Researcher: The binder covers a helical face of a dihydrofolate reductase family protein from the Terrabacteria group, where exposed hydrophobic side chains lie among charged residues and flanking loops.

The target is: MTEHRTAGRRVVANIGLSMDGYYRRAGNEGIGHLADAEVGYDQIVRTIETATTAVLGRVNAEEFLVWWPSVIGTGKVDPRDEAFARWLVAAEKVVLSSTLTASPWQGVQIVNAPAIDVINALRSDGEGDILIAWSASVIKALLAEDAIDRLNLVVAPVLGGNGHRLFDDDNPLTDWERVHHATSSPGVIALTYDRRR

The starting minibinder is: SENLTDEERAERRAEMLELTKKILKWLDDNPEKMLPGMTSIVPDLFDKIMDGELNPDEAFEEFKKEYKKEEKKEKKKKKKS

Predicted complex (target, then binder):
Amino acid sequence: MTEHRTAGRRVVANIGLSMDGYYRRAGNEGIGHLADAEVGYDQIVRTIETATTAVLGRVNAEEFLVWWPSVIGTGKVDPRDEAFARWLVAAEKVVLSSTLTASPWQGVQIVNAPAIDVINALRSDGEGDILIAWSASVIKALLAEDAIDRLNLVVAPVLGGNGHRLFDDDNPLTDWERVHHATSSPGVIALTYDRRR
Amino acid sequence: SENLTDEERAERRAEMLELTKKILKWLDDNPEKMLPGMTSIVPDLFDKIMDGELNPDEAFEEFKKEYKKEEKKEKKKKKKS
């Protein structure tokens, strides 16, 4: 069943946040480990069911492309994490960087261009969703251009207080439809919002 | 990390892989232990390796310390629930 037409691929962004919208605290401490919950794992599985391309910032790529291939077949991670790892290895991978001069990873394209230009090229070629995979800088650039079709958020039950916010004050006002929500221990909320155009 | 040459970045990636191997070996040696998901402490340690703050041995010791903290938190949650 092909419920989604592929005329213009859908851009999906996944990221974890504090309740007050931070993806990283001051002092560079991540928020993601506080959102490790059943609903987050389930959201990942639903995301990779339709996604075929991963778009990553350089910092995120350095971590993802070492860690995820290494956990496949170990039996030491949640099966939903292993499913993501296998998906990531198989997916088309595009890394946005102004500082890498050549790809250090086989089968990975390095692109030094504005995120919006990369996304527009990907939308016009190929099929399946384009996943902006936990890469806050790329997500922020695309939000500024109103270029994200689906936001998958996992909200941890903490207030960050300061640090790095995902949502900038000068972003345009946009309307979104909540198409999925779920909660699990220890008070984590998974939210999916589709851009209402 | 933006000051690194391509050769230095490659060295840092190899150190990150070494940390990963140490973690997986440790977990294989302790069959009752499981990794948390990608939202765990590993990304923070990878950042420290990339920045030259820790070598793989130092990062692995920090991983074990942070893992023990997470184990204590999980035990407290079970007692409260």

How do they meet?

Modeller: The binder's first two helices lie across target V66 and W67, and the loop between them touches target D36 and K76. Every structure and effect here is computed, with effects judged by comparing predicted interfaces, and nothing is measured.

Researcher: The first trial is T39I, in the binder's second helix. The threonine's backbone hydrogen-bonds to that of target H33.

Modeller: The calculation disfavors it. Isoleucine packs against target W68, but the H33 bond disappears. The larger side chain may shift the start of the helix.

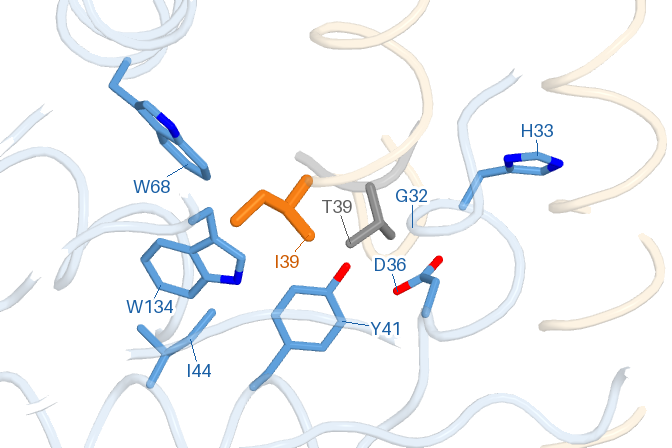
T39I near target H33 and W68, with the old side chain gray, the new one orange and target residues blue. Only one of the repeated predictions is pictured each time, with dashes for its possible hydrogen bonds; the discussion ignores those that don't recur across predictions.

Researcher: What about F46V? This phenylalanine, in the same helix, rests on target E63, V66 and W67.

Modeller: Predicted affinity is lower. Valine keeps only E63, and is probably too short to cover the hydrophobic patch.

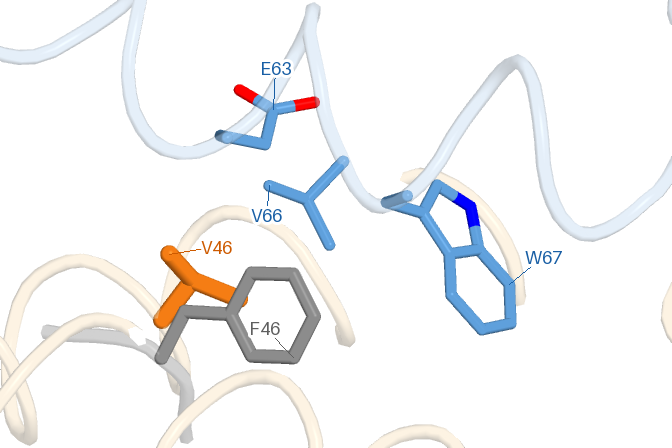
F46V with target E63, V66 and W67.

Researcher: Next come S1N and G37A together. Binder S1 grazes target R58, while G37, in the connecting loop, makes a backbone hydrogen bond to target D36.

Modeller: Computed binding goes down sharply, and no reliable pose emerges. Glycine may permit a turn that alanine strains, but the two mutations cannot be separated.

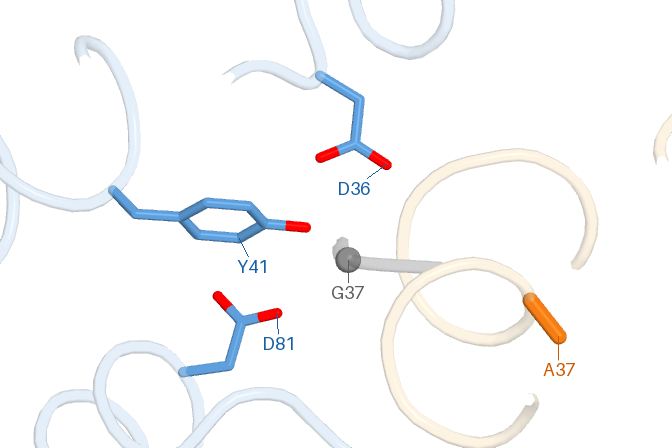
G37A laid onto the earlier design's pose, with target D36, Y41 and D81.

Researcher: And P36K? That loop proline only brushes target D36 and Y41.

Modeller: It is computed to be strongly unfavorable, leaving the binder's placement uncertain. Such light contacts don't explain that. Perhaps proline's rigidity shapes the loop.

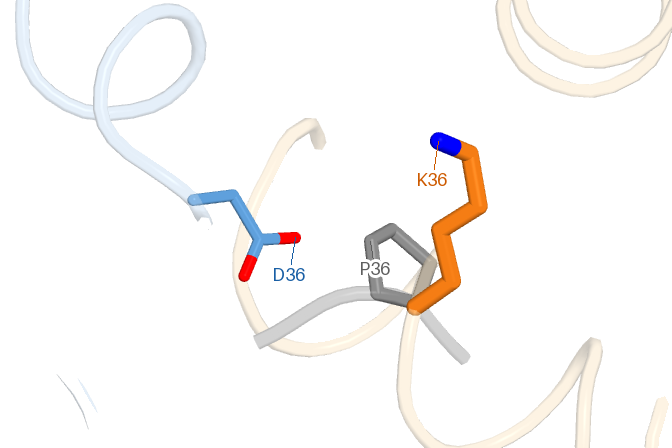
P36K laid onto the earlier design's pose, with target D36.

Researcher: D44N and M50R both change the second helix. D44 forms a salt bridge with target R24, and M50 leans on target E62.

Modeller: The pair is predicted to stabilize the complex and becomes the running best. N44 hydrogen-bonds to the backbone of target G30, while R50 packs against target V59 and forms a salt bridge with E63. Both may help offset the acidity around binder D47 and target E63, though neither can take the credit alone.

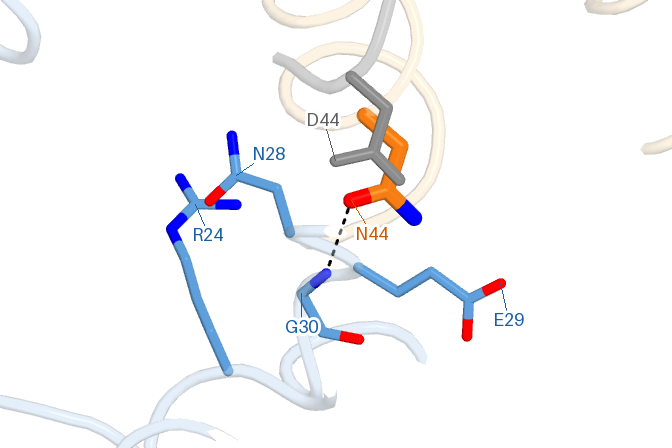
D44N with target R24, N28, E29 and G30.

Researcher: On that design, what does D28W do? The aspartate, late in the first helix, has only slight contact with target K76.

Modeller: The calculation heavily disfavors it, and the binder has no dependable pose. A bulky ring may fit poorly here, and it removes a negative charge near the lysine.

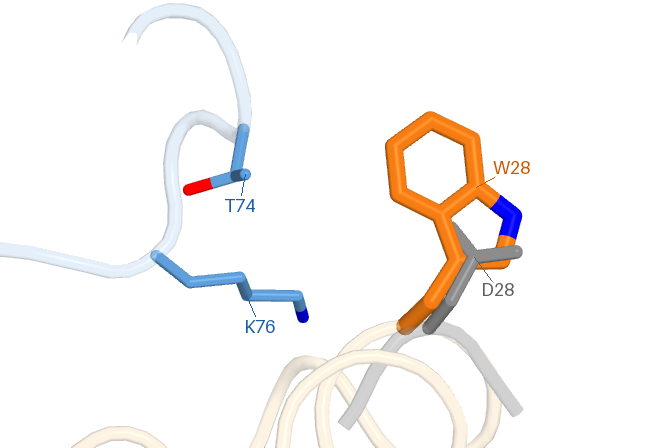
D28W laid onto the earlier design's pose, with target T74 and K76.

Researcher: E32K reverses a charge in the connecting loop, where the glutamate has no lasting target contact.

Modeller: Computed binding goes up, so E32K joins the running best. K32 hydrogen-bonds through its backbone to target K76, while binder L27 and K33 lose such bonds. Binder D28 gains a salt bridge to K76, and both D28 and K33 pack against it. The benefit seems to come from a rearranged loop rather than from the new charge pairing with the target.

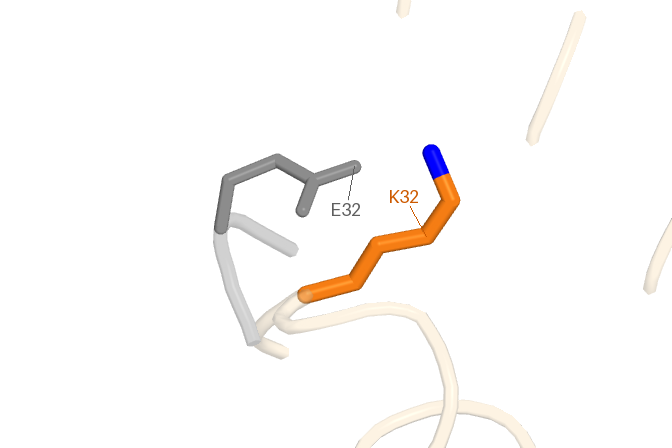
E32K, with no target residue close enough to be drawn.

Researcher: What about E2D, at the binder's N-terminus? The glutamate skims target R58.

Modeller: Predicted affinity is essentially unchanged, so E2 stays. Aspartate brushes target T99 instead, and neither acid seems to contribute much.

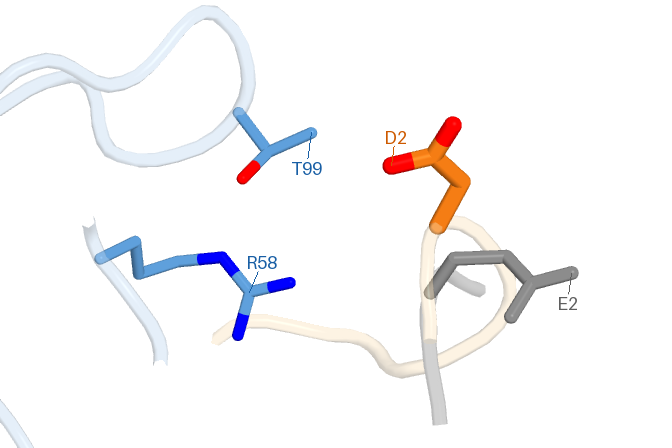
E2D with target R58 and T99.

Researcher: Now E2D comes with R9K. In the first helix, R9 packs against target R58 despite their like charges and hydrogen-bonds to target T99.

Modeller: The calculation is indifferent, and neither is kept. Lysine reproduces arginine's contacts, presumably including the repulsion, while D2 remains peripheral.

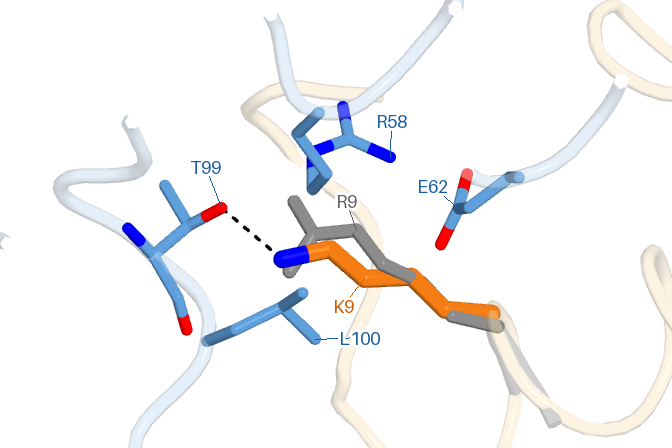
R9K with target R58, E62, T99 and L100.

Researcher: Then P43F, in the second helix. The proline makes only glancing contact with target E63.

Modeller: This is computed to be favorable and enters the running best. The ring packs against target E63, F64, W67 and W68. Binder T39 also gains contact with W67, though it loses a hydrogen bond to target D81. Phenylalanine probably fills an aromatic hollow that proline leaves open.

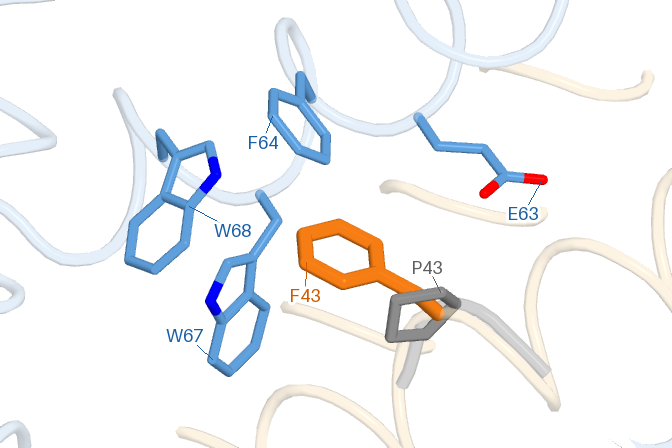
P43F with target E63, F64, W67 and W68.

Researcher: What does R9Q do to that design? It removes the charge from the residue touching target R58 and T99.

Modeller: Computed binding holds level, and R9 stays. Glutamine only grazes target R58, E62, T99 and L100, while binder R13 picks up target W105. Relief from repulsion may balance the lost hydrogen bond.

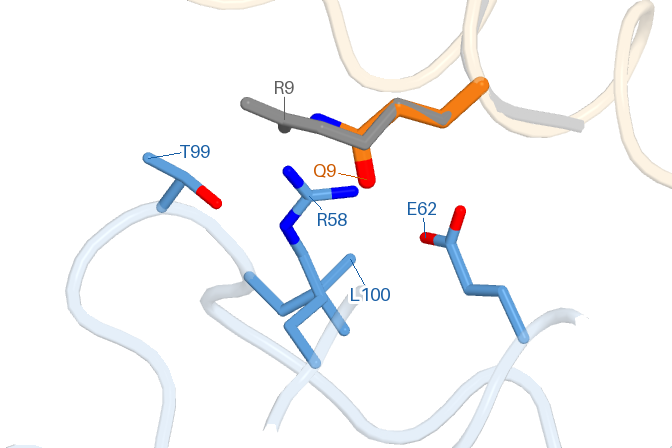
R9Q with target R58, E62, T99 and L100.

Researcher: One turn along is R13H. This arginine packs against target E62 and P104, with a salt bridge to E62.

Modeller: Predicted affinity hardly moves, and the mutation is left out. Histidine merely brushes target V66, and binder D6 loses its hydrogen bond to target T101. The contacts don't explain this tolerance, though exposed polar bonds often add little because water competes for them.

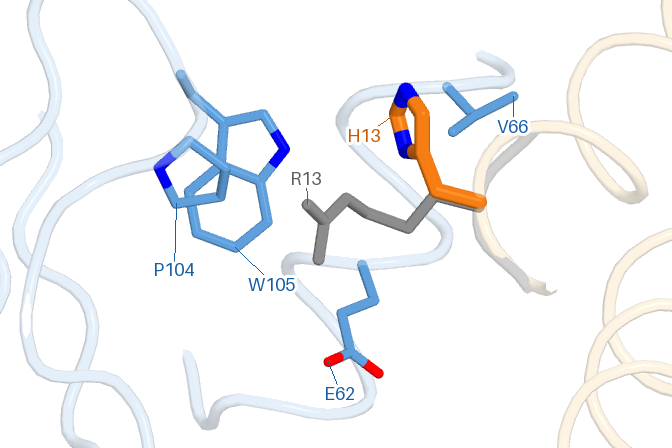
R13H with target E62, V66, P104 and W105.

Researcher: And R9W, putting a large ring where arginine meets target R58 and T99?

Modeller: It is computed to be neutral, so the running best stands. Tryptophan lies against target R58, V59 and E62, and binder D6 gains a salt bridge to R58. However, binder R13 stops packing on E62 and approaches the like-charged R58, so gains and losses may cancel.

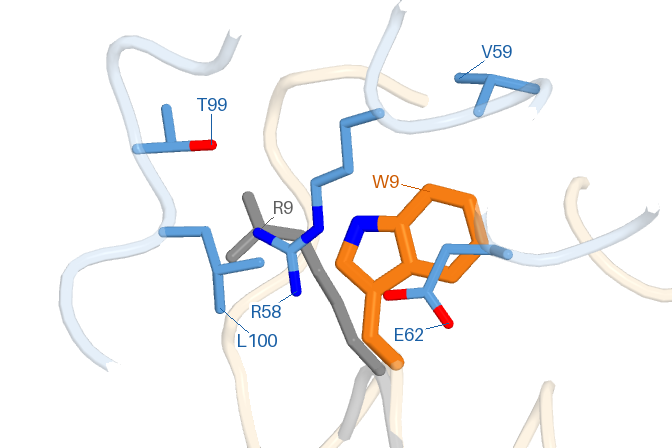
R9W with target R58, V59, E62, T99 and L100.

Researcher: E53N sits in the loop after the second helix, where the glutamate hydrogen-bonds to target N28.

Modeller: The calculation has no real preference, and E53 remains. Asparagine makes no persistent contact, suggesting that this bond is dispensable.

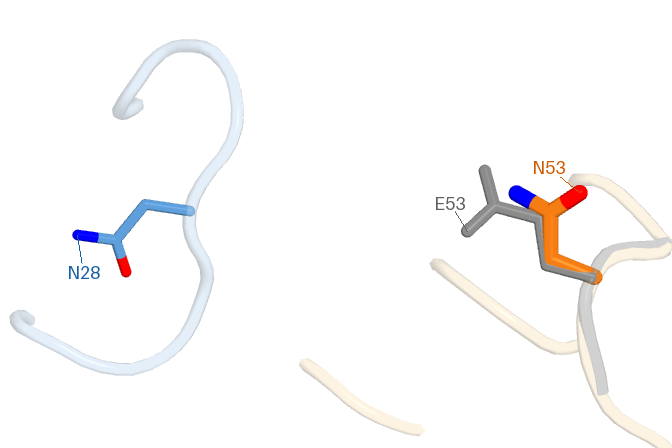
E53N with target N28.

Researcher: What about K48N with D51E? Both original residues, in the second helix, lightly touch target N28.

Modeller: Computed binding stays about the same, and neither carries forward. N48 still grazes N28, while E51 has no regular partner. Both positions probably face mostly solvent.

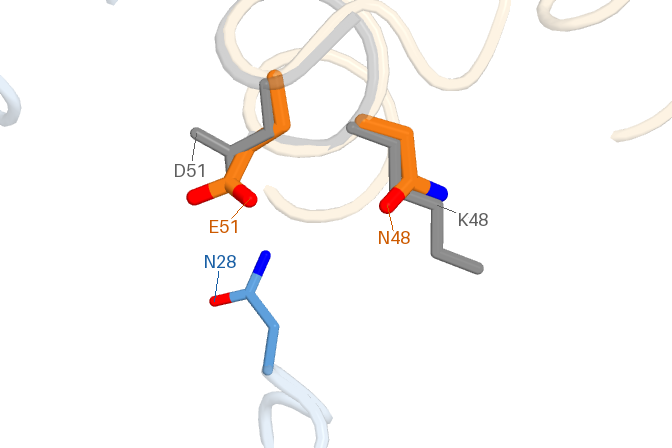
K48N and D51E with target N28.

Researcher: R9N with R50Q replaces two arginines. R9 contacts target R58 and T99, while R50 rests on target V59 and pairs with E63.

Modeller: Predicted affinity is similar, so both arginines stay. N9 hydrogen-bonds to R58, and Q50 to R58, E63 and the V59 backbone. These bonds may substitute for the salt bridge, although the pairing could hide opposing effects.

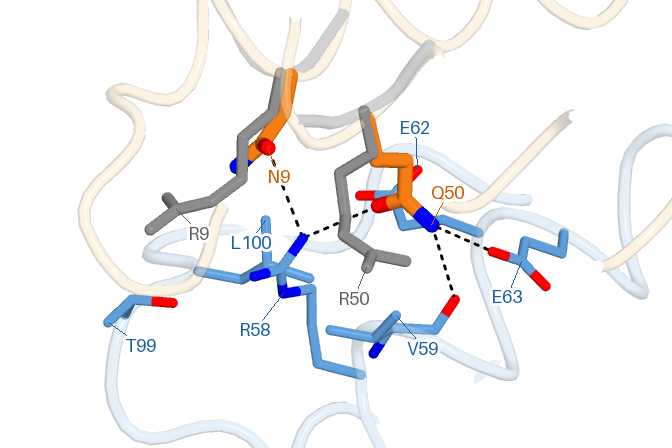
R50Q and R9N with target R58, V59, E62, E63, T99 and L100.

Researcher: Which design is best overall?

Modeller: The one carrying E32K, P43F, D44N and M50R. Its predicted affinity is far higher than the starting design's, and its interface is modelled with confidence.

Its sequence is: SENLTDEERAERRAEMLELTKKILKWLDDNPKKMLPGMTSIVFNLFDKIRDGELNPDEAFEEFKKEYKKEEKKEKKKKKKS

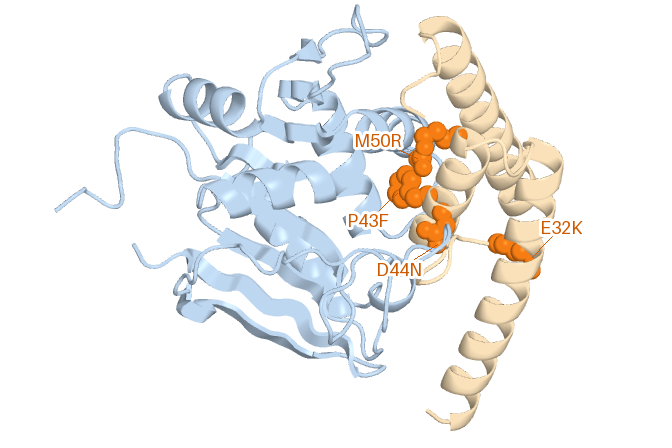
The whole final complex, with the target pale blue, the binder pale orange and side chains that differ from the start as orange spheres.

Researcher: So what does this target want from a binder?

Modeller: The predictions favor aromatic rings at binder positions 43 and 46, covering target F64, V66, W67 and W68. Binder M16, L17, T20 and V42 surround that patch, though no trial varies them. At the edges, the predictions favor N44 near target G30 together with a long polar residue at 50 reaching E63, and K32 in a loop arrangement that lets D28 pair with target K76.

They argue against shrinking F46 to valine, or placing isoleucine at 39, tryptophan at 28 or lysine at 36. Keeping G37 is prudent, though its mutation is never isolated. Binder positions 2, 9, 13, 48, 51 and 53 tolerate the substitutions tried, with little predicted gain from any.